# Tuning a minibinder against a pyrroline-5-carboxylate reductase family protein

The target is a pyrroline-5-carboxylate reductase family protein from Exiguobacterium.

Target sequence: MNILMVGAGSMSESLVRGWLASGVSPEQITMTNRSDRTRLTALQAELGVQIVDEEDVNAYDIVVLAMQPDGVIPYVQSKTWSTPLLVSVAAHIEPSEIEEASGLPAVCAMPNTPVAYRSGMTGLWFGPETDDTVRETATALFERVGRTAVTYAKTMSAFM

Starting binder: SLAEEQEARINAVKDHLGDIWEKVEVLSEEVQEKFMELYKKLYLLAADADDDSFEEVHATMVKEANKFERYVDSL

Modelled complex:
Amino acid sequence: MNILMVGAGSMSESLVRGWLASGVSPEQITMTNRSDRTRLTALQAELGVQIVDEEDVNAYDIVVLAMQPDGVIPYVQSKTWSTPLLVSVAAHIEPSEIEEASGLPAVCAMPNTPVAYRSGMTGLWFGPETDDTVRETATALFERVGRTAVTYAKTMSAFM
Amino acid sequence: SLAEEQEARINAVKDHLGDIWEKVEVLSEEVQEKFMELYKKLYLLAADADDDSFEEVHATMVKEANKFERYVDSL
């Protein structure tokens, strides 16, 4: 399972540290950032993860969008998507916005900082295009770094 | 954007919400749903904080988290 982290801010770093501590191999994690190569190089040196300048998003099983919220939809629109599970940790972006822009199922995650120590809590919001496999994959990913609380179950009963 | 120290104070409240979830996850679906509504609300409030709004945002987050925890503890 190969993960692309788009964005190298503090939450991205916390998640990567937590996944590495959970047993994910550094070779399974690739990080990219739009403008701060110095930070990427420092993270690679400390954590052993891969870094990339011009990523092929379809080479990964999971793409995590961890940039500033106003960059999420423009980034998604700049790519042609076919294969990865899309996860966003950016605030204010709904999973349906990412699904509409990408044509892929999407999950929004709201982690907290103890994910770095595998003691976090992550709120999970599943997009309407997700299936059981996608939901289980996303849940398992964040359960590596703490507890999860899922909200998708309540959206299906609005008009029954 | 927030200074590093301000961000750490906001994050401490998010971490406290995680501790509250440990109490909530063994309770009814109704209580869990109320918690998740609060968690999402405060998560978004924190994301909009800046130097001018920080103290009010932080105080609101602390107040709401403590209020919900007292509710949970009363059950």

All structures and binding outcomes here are computed predictions, not laboratory measurements.

## Round 1

What does N11L, in the binder's first helix, do to the starting design?

Prediction: It comes out far behind. N11 rests against target T113, but with leucine the binder cannot be placed reliably. This spot may need a polar side chain.

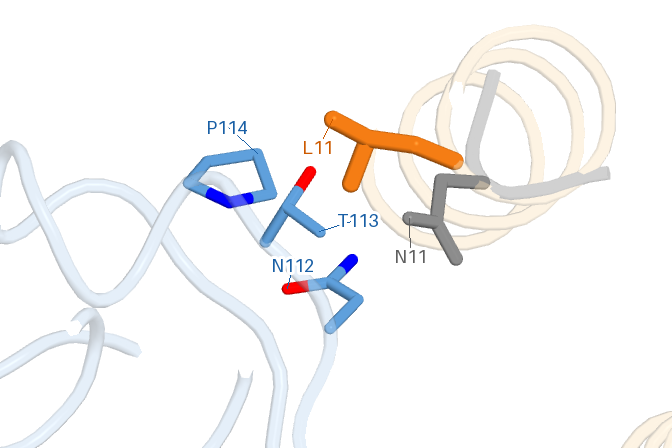
N11L overlaid on the earlier pose, with the old side chain gray, the new one orange, and target N112, T113 and P114 blue. These views use one predicted model apiece and draw its polar contacts as dashes; some don't hold up in repeat predictions, and the text doesn't count them.

## Round 2

How does E25L, further along that helix, fare?

Prediction: It is very harmful. E25 forms a salt bridge with target R147, and the variant has no dependable pose. Losing the charge pairing is a plausible cause.

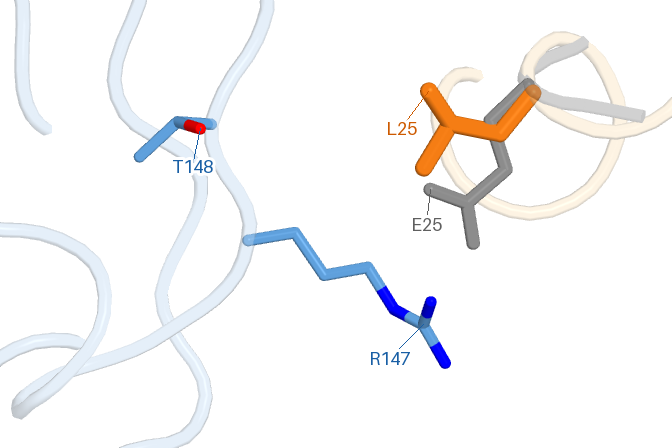
E25L overlaid on the earlier pose, near target R147 and T148.

## Round 3

What if E25A is combined with M36F and Y39R in the second helix?

Prediction: The trio falls far behind. Originally, binder E25 pairs with target R147, binder M36 touches target M121, A149 and T151, and binder Y39 lies against target M110 and M121. No convincing complex emerges afterward. Arginine may suit those greasy methionines poorly, but no single mutation can be blamed.

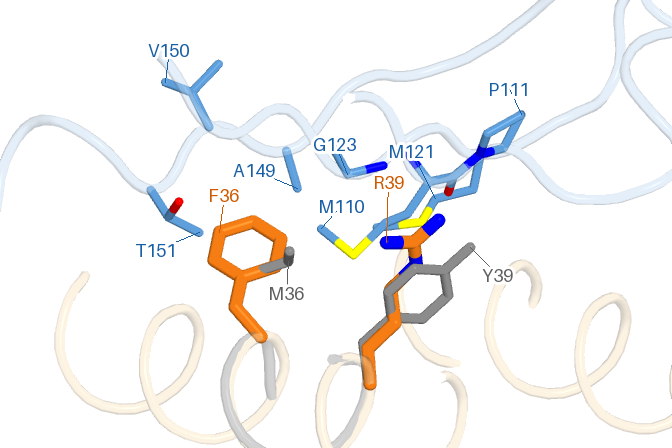
M36F and Y39R overlaid on the earlier pose, near target M110, M121, A149 and T151.

## Round 4

Does F35L, in the second helix, make a difference?

Prediction: It is harmful, so the starting design remains the current lead. F35 only grazes target M121, and leucine finds no lasting partner. Binder Y43 also moves its hydrogen bond from the backbone of target P111 to that of V89, so the ring at 35 may help position other side chains.

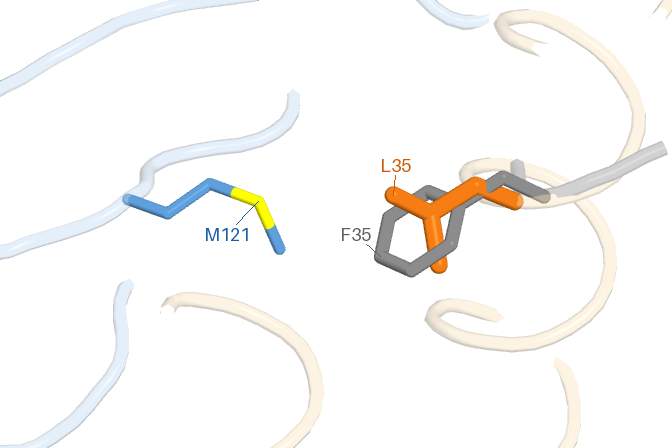
F35L beside target M121.

## Round 5

What happens with N11D?

Prediction: It comes out ahead and becomes the current lead. Where asparagine simply touched target T113, aspartate hydrogen-bonds to it and contacts N112 and P114. The binder shifts, and its D19 gains a salt bridge with target R147. A short hydrogen-bond acceptor seems to suit this polar patch.

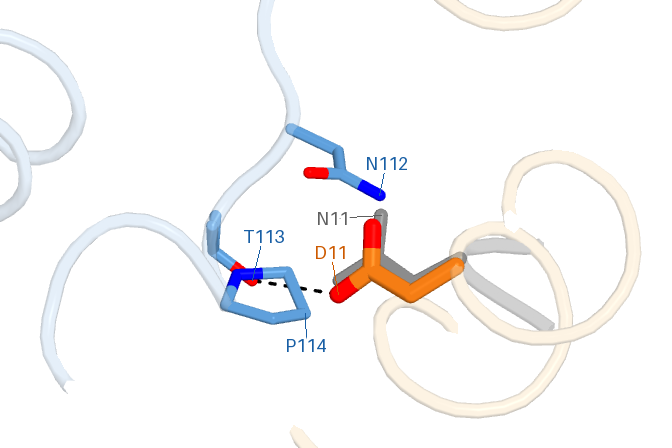
N11D near target N112, T113 and P114, with the old binder overlaid on the new pose.

## Round 6

How do D15N, W21Q and Y39D perform together?

Prediction: They are very harmful. In the current lead, D15 pairs with target R147, W21 covers target A149, and Y39 meets target M110, M121 and G123. The variant has no trustworthy pose. Removing a charge and two aromatic side chains probably strips away too much, though their shares are unknown.

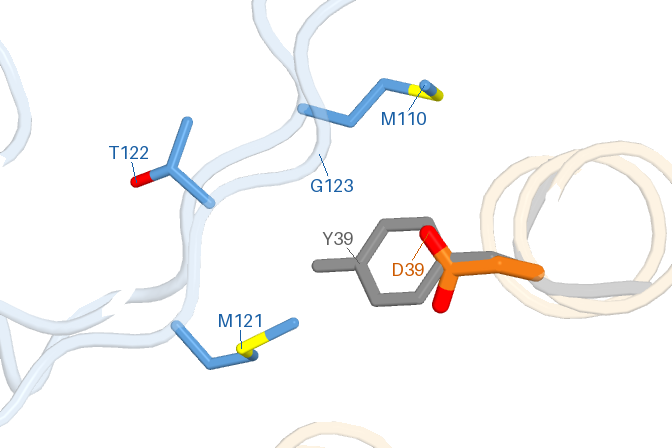
Y39D overlaid on the earlier pose, near target M110, M121, T122 and G123.

## Round 7

What follows from E7Q, which removes a charge early in the first helix?

Prediction: It comes out behind. E7 only brushes target T113, and glutamine holds no steady contact. The binder shifts and its D11 loses the hydrogen bond to T113, so the cost may be indirect.

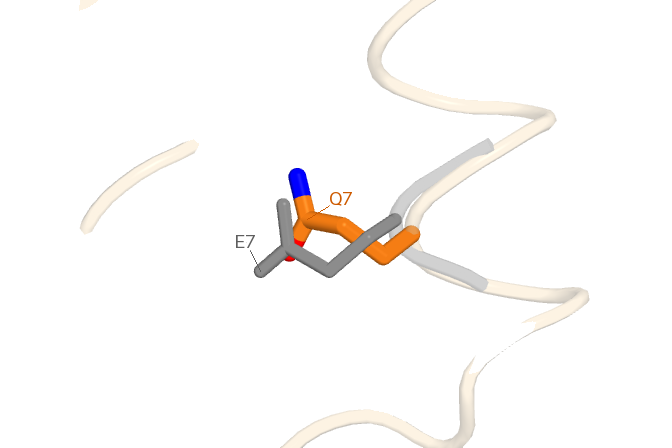
E7Q, with the old binder overlaid on the new pose.

## Round 8

How does K14F, trading a first-helix charge for a ring, turn out?

Prediction: It is helpful and joins the current lead. Lysine lay against target N112, whereas phenylalanine reaches target M121, plausibly a good hydrophobic match. Binder D11 also switches its hydrogen bond from target T113 to N112.

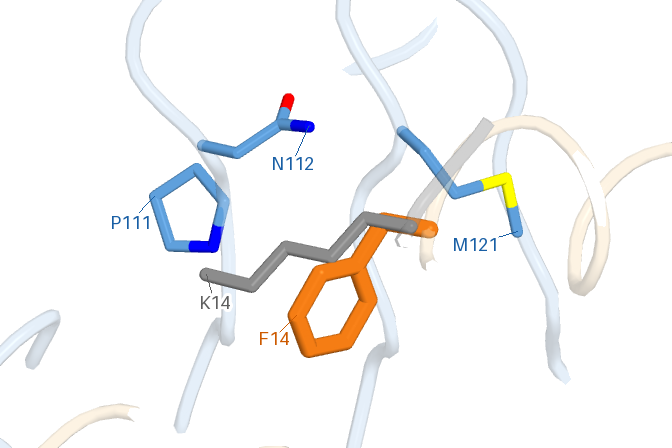
K14F near target P111, N112 and M121.

## Round 9

Does lengthening the acid with D11E matter?

Prediction: The variant lands behind. Both acids touch target P114, but glutamate hydrogen-bonds to T113 instead of N112. The charge is unchanged, so the extra length probably fits less well.

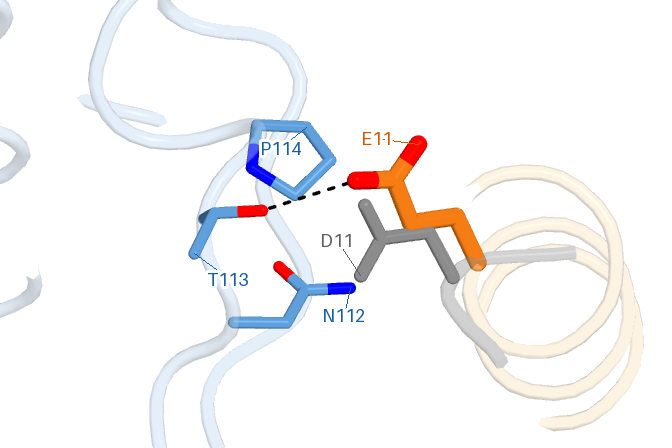
D11E near target N112, T113 and P114.

## Round 10

What does G18A do in the first helix?

Prediction: It is harmless, with no clear gain, and is not kept. Glycine makes a backbone hydrogen bond with target R147, while alanine nestles against target M121 and R147. The exchange may be roughly even.

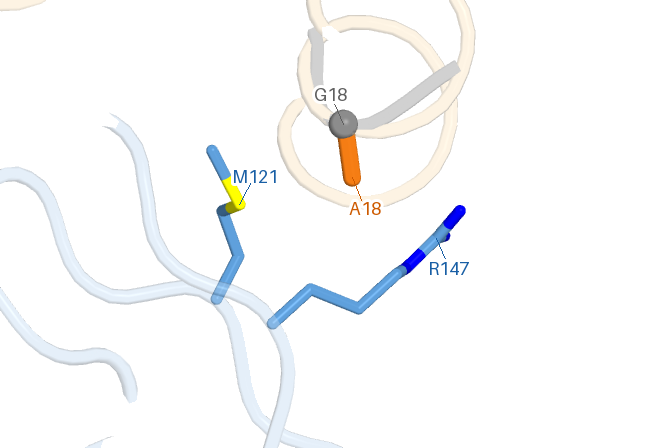
G18A near target M121 and R147.

## Round 11

What about K40D, a charge reversal in the second helix?

Prediction: It is harmful. Lysine stretches along target M110 and W125, while aspartate scarcely reaches M110. Lysine's long carbon chain likely supplies packing that a short acid cannot.

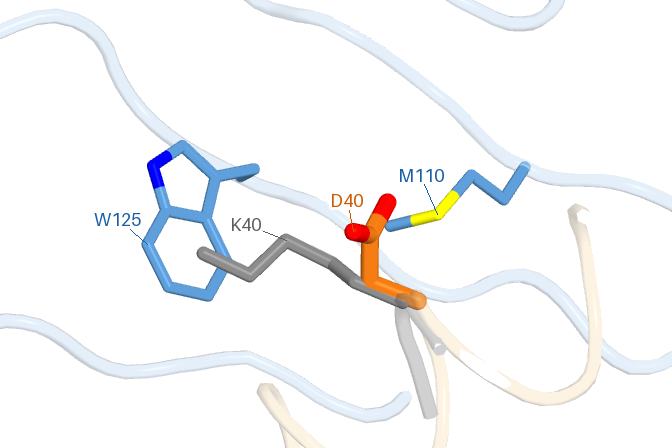
K40D near target M110 and W125.

## Round 12

How do E29L, Y39F and A47Y, all in the second helix, fare together?

Prediction: They come out ahead, and all enter the current lead. A47 hardly reached target A91, but tyrosine lies against target P69, A91 and H92 and hydrogen-bonds to Q68. Binder F39 gives up tyrosine's hydrogen bonds to the target backbone and sits against target M121, T122, G123 and W125. Position 29 stays peripheral. The added aromatic packing may explain the gain, but no mutation is tested alone.

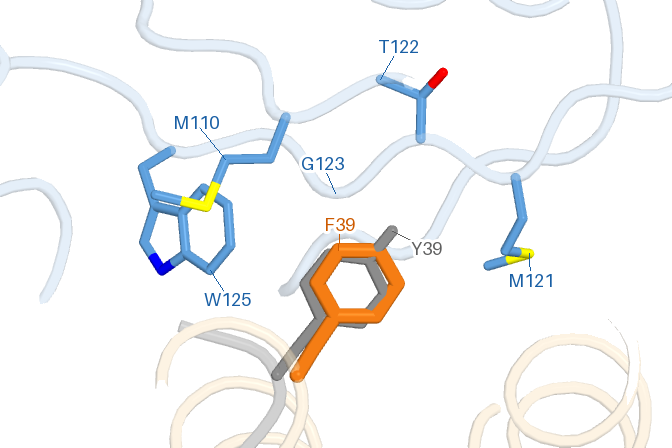
Y39F near target M110, M121, T122, G123 and W125.

## Round 13

What does enlarging position 29 with L29F do?

Prediction: It finishes about level and is not kept. Leucine skims target T151, Y152 and A153, while phenylalanine settles on A153, and binder Q32 gains a hydrogen bond to target T151. These added contacts do not explain the flat result.

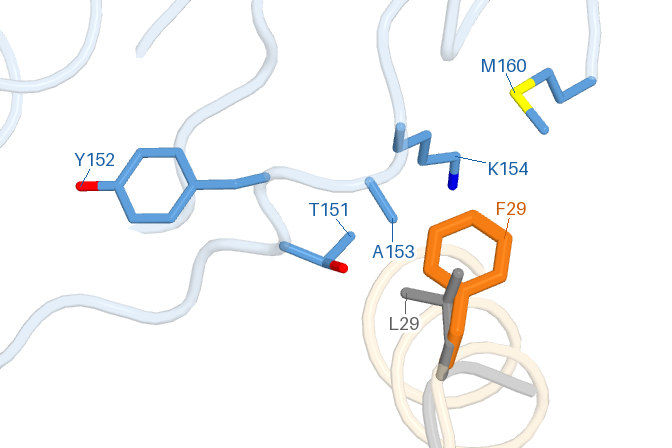
L29F near target T151, Y152, A153 and K154.

## Round 14

How does E7Q behave in the current lead?

Prediction: This time it is harmless, though not adopted. E7 now hydrogen-bonds to target T113, and glutamine keeps the contact without that bond. A mutation's effect can depend on the design around it.

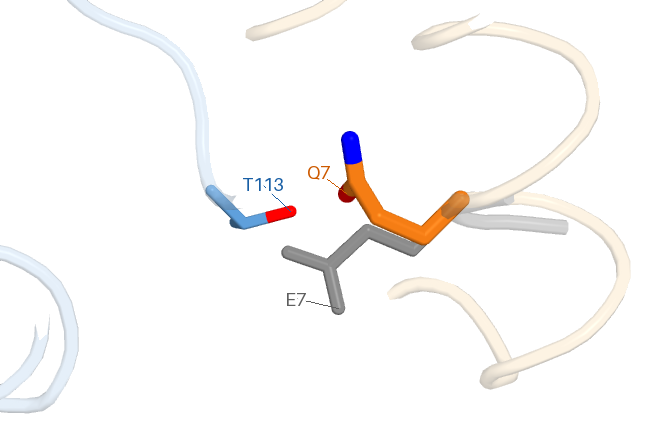
E7Q beside target T113.

## Round 15

What comes of combining F14W, M36Y and L44H?

Prediction: The set falls far behind. Position 14 goes from grazing target N112 and M121 to leaning on N112. Position 36 keeps target W125 but trades G123, A149 and V150 for M110 and T151. Histidine at 44 retains leucine's partners, target A91 and H92. Binder F39 loses target T122 and W125, suggesting that bulkier residues disturb nearby packing, though the mutations' effects cannot be separated.

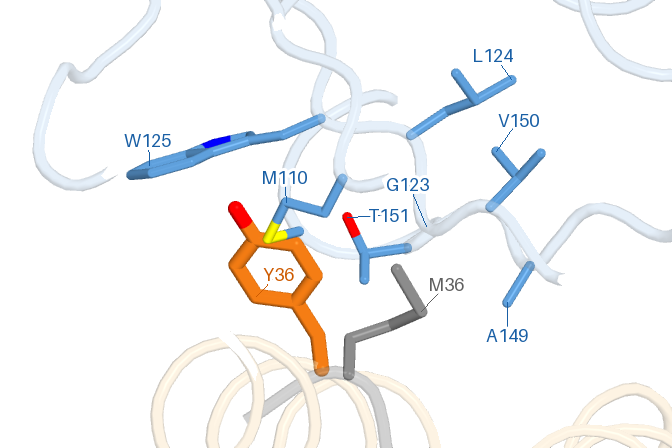
M36Y near target M110, W125, A149 and T151.

## Round 16

Does E22S, in the first helix, change the outcome?

Prediction: It is harmless, and the current lead stands. E22 forms a salt bridge with target R147, while serine has no stable partner. Binder D15 and D19 also pair with that arginine, which may make this bridge dispensable.

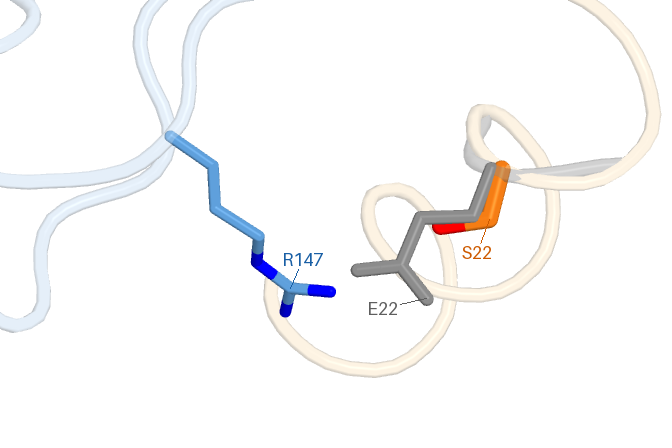
E22S beside target R147.

## What this target wants

The best design carries N11D, K14F, E29L, Y39F and A47Y, and comes out far ahead of the start in the prediction, with a confidently modelled interface.

Final binder: SLAEEQEARIDAVFDHLGDIWEKVEVLSLEVQEKFMELFKKLYLLAYDADDDSFEEVHATMVKEANKFERYVDSL

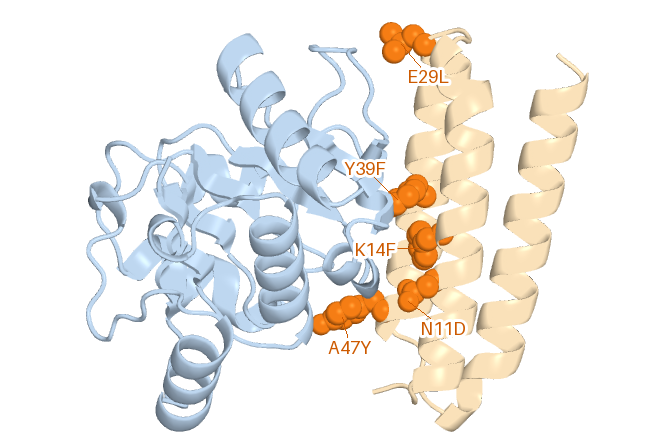
The final complex, with the target pale blue, the binder pale orange and the mutated side chains as orange spheres.

On the binder's first helix, the predictions favor a short acid at 11, facing target T113 and P114, and phenylalanine over lysine at 14. Acids at 15, 19 and 22 surround target R147, though serine serves about as well at 22. Binder W21 covers target A149 and V150.

On the second helix, they favor phenylalanine over leucine at 35 and a long lysine at 40, which lies along target M110 and W125 and ends up paired with E94. Binder M36, F39 and Y43 cover the largely hydrophobic target strands, while binder L44, Y47 and D48 gather around target H92. Support for the choices at 36, 39, 44 and 47, as at 15 and 21, comes only from combined mutations, and positions 43 and 48 are untested.

The predictions disfavor leucine at 11, 25 or 35, glutamate at 11 and aspartate at 40. More tentatively, they argue against a charge at 39 or an aromatic ring at 36, each seen only in combinations that fall far behind.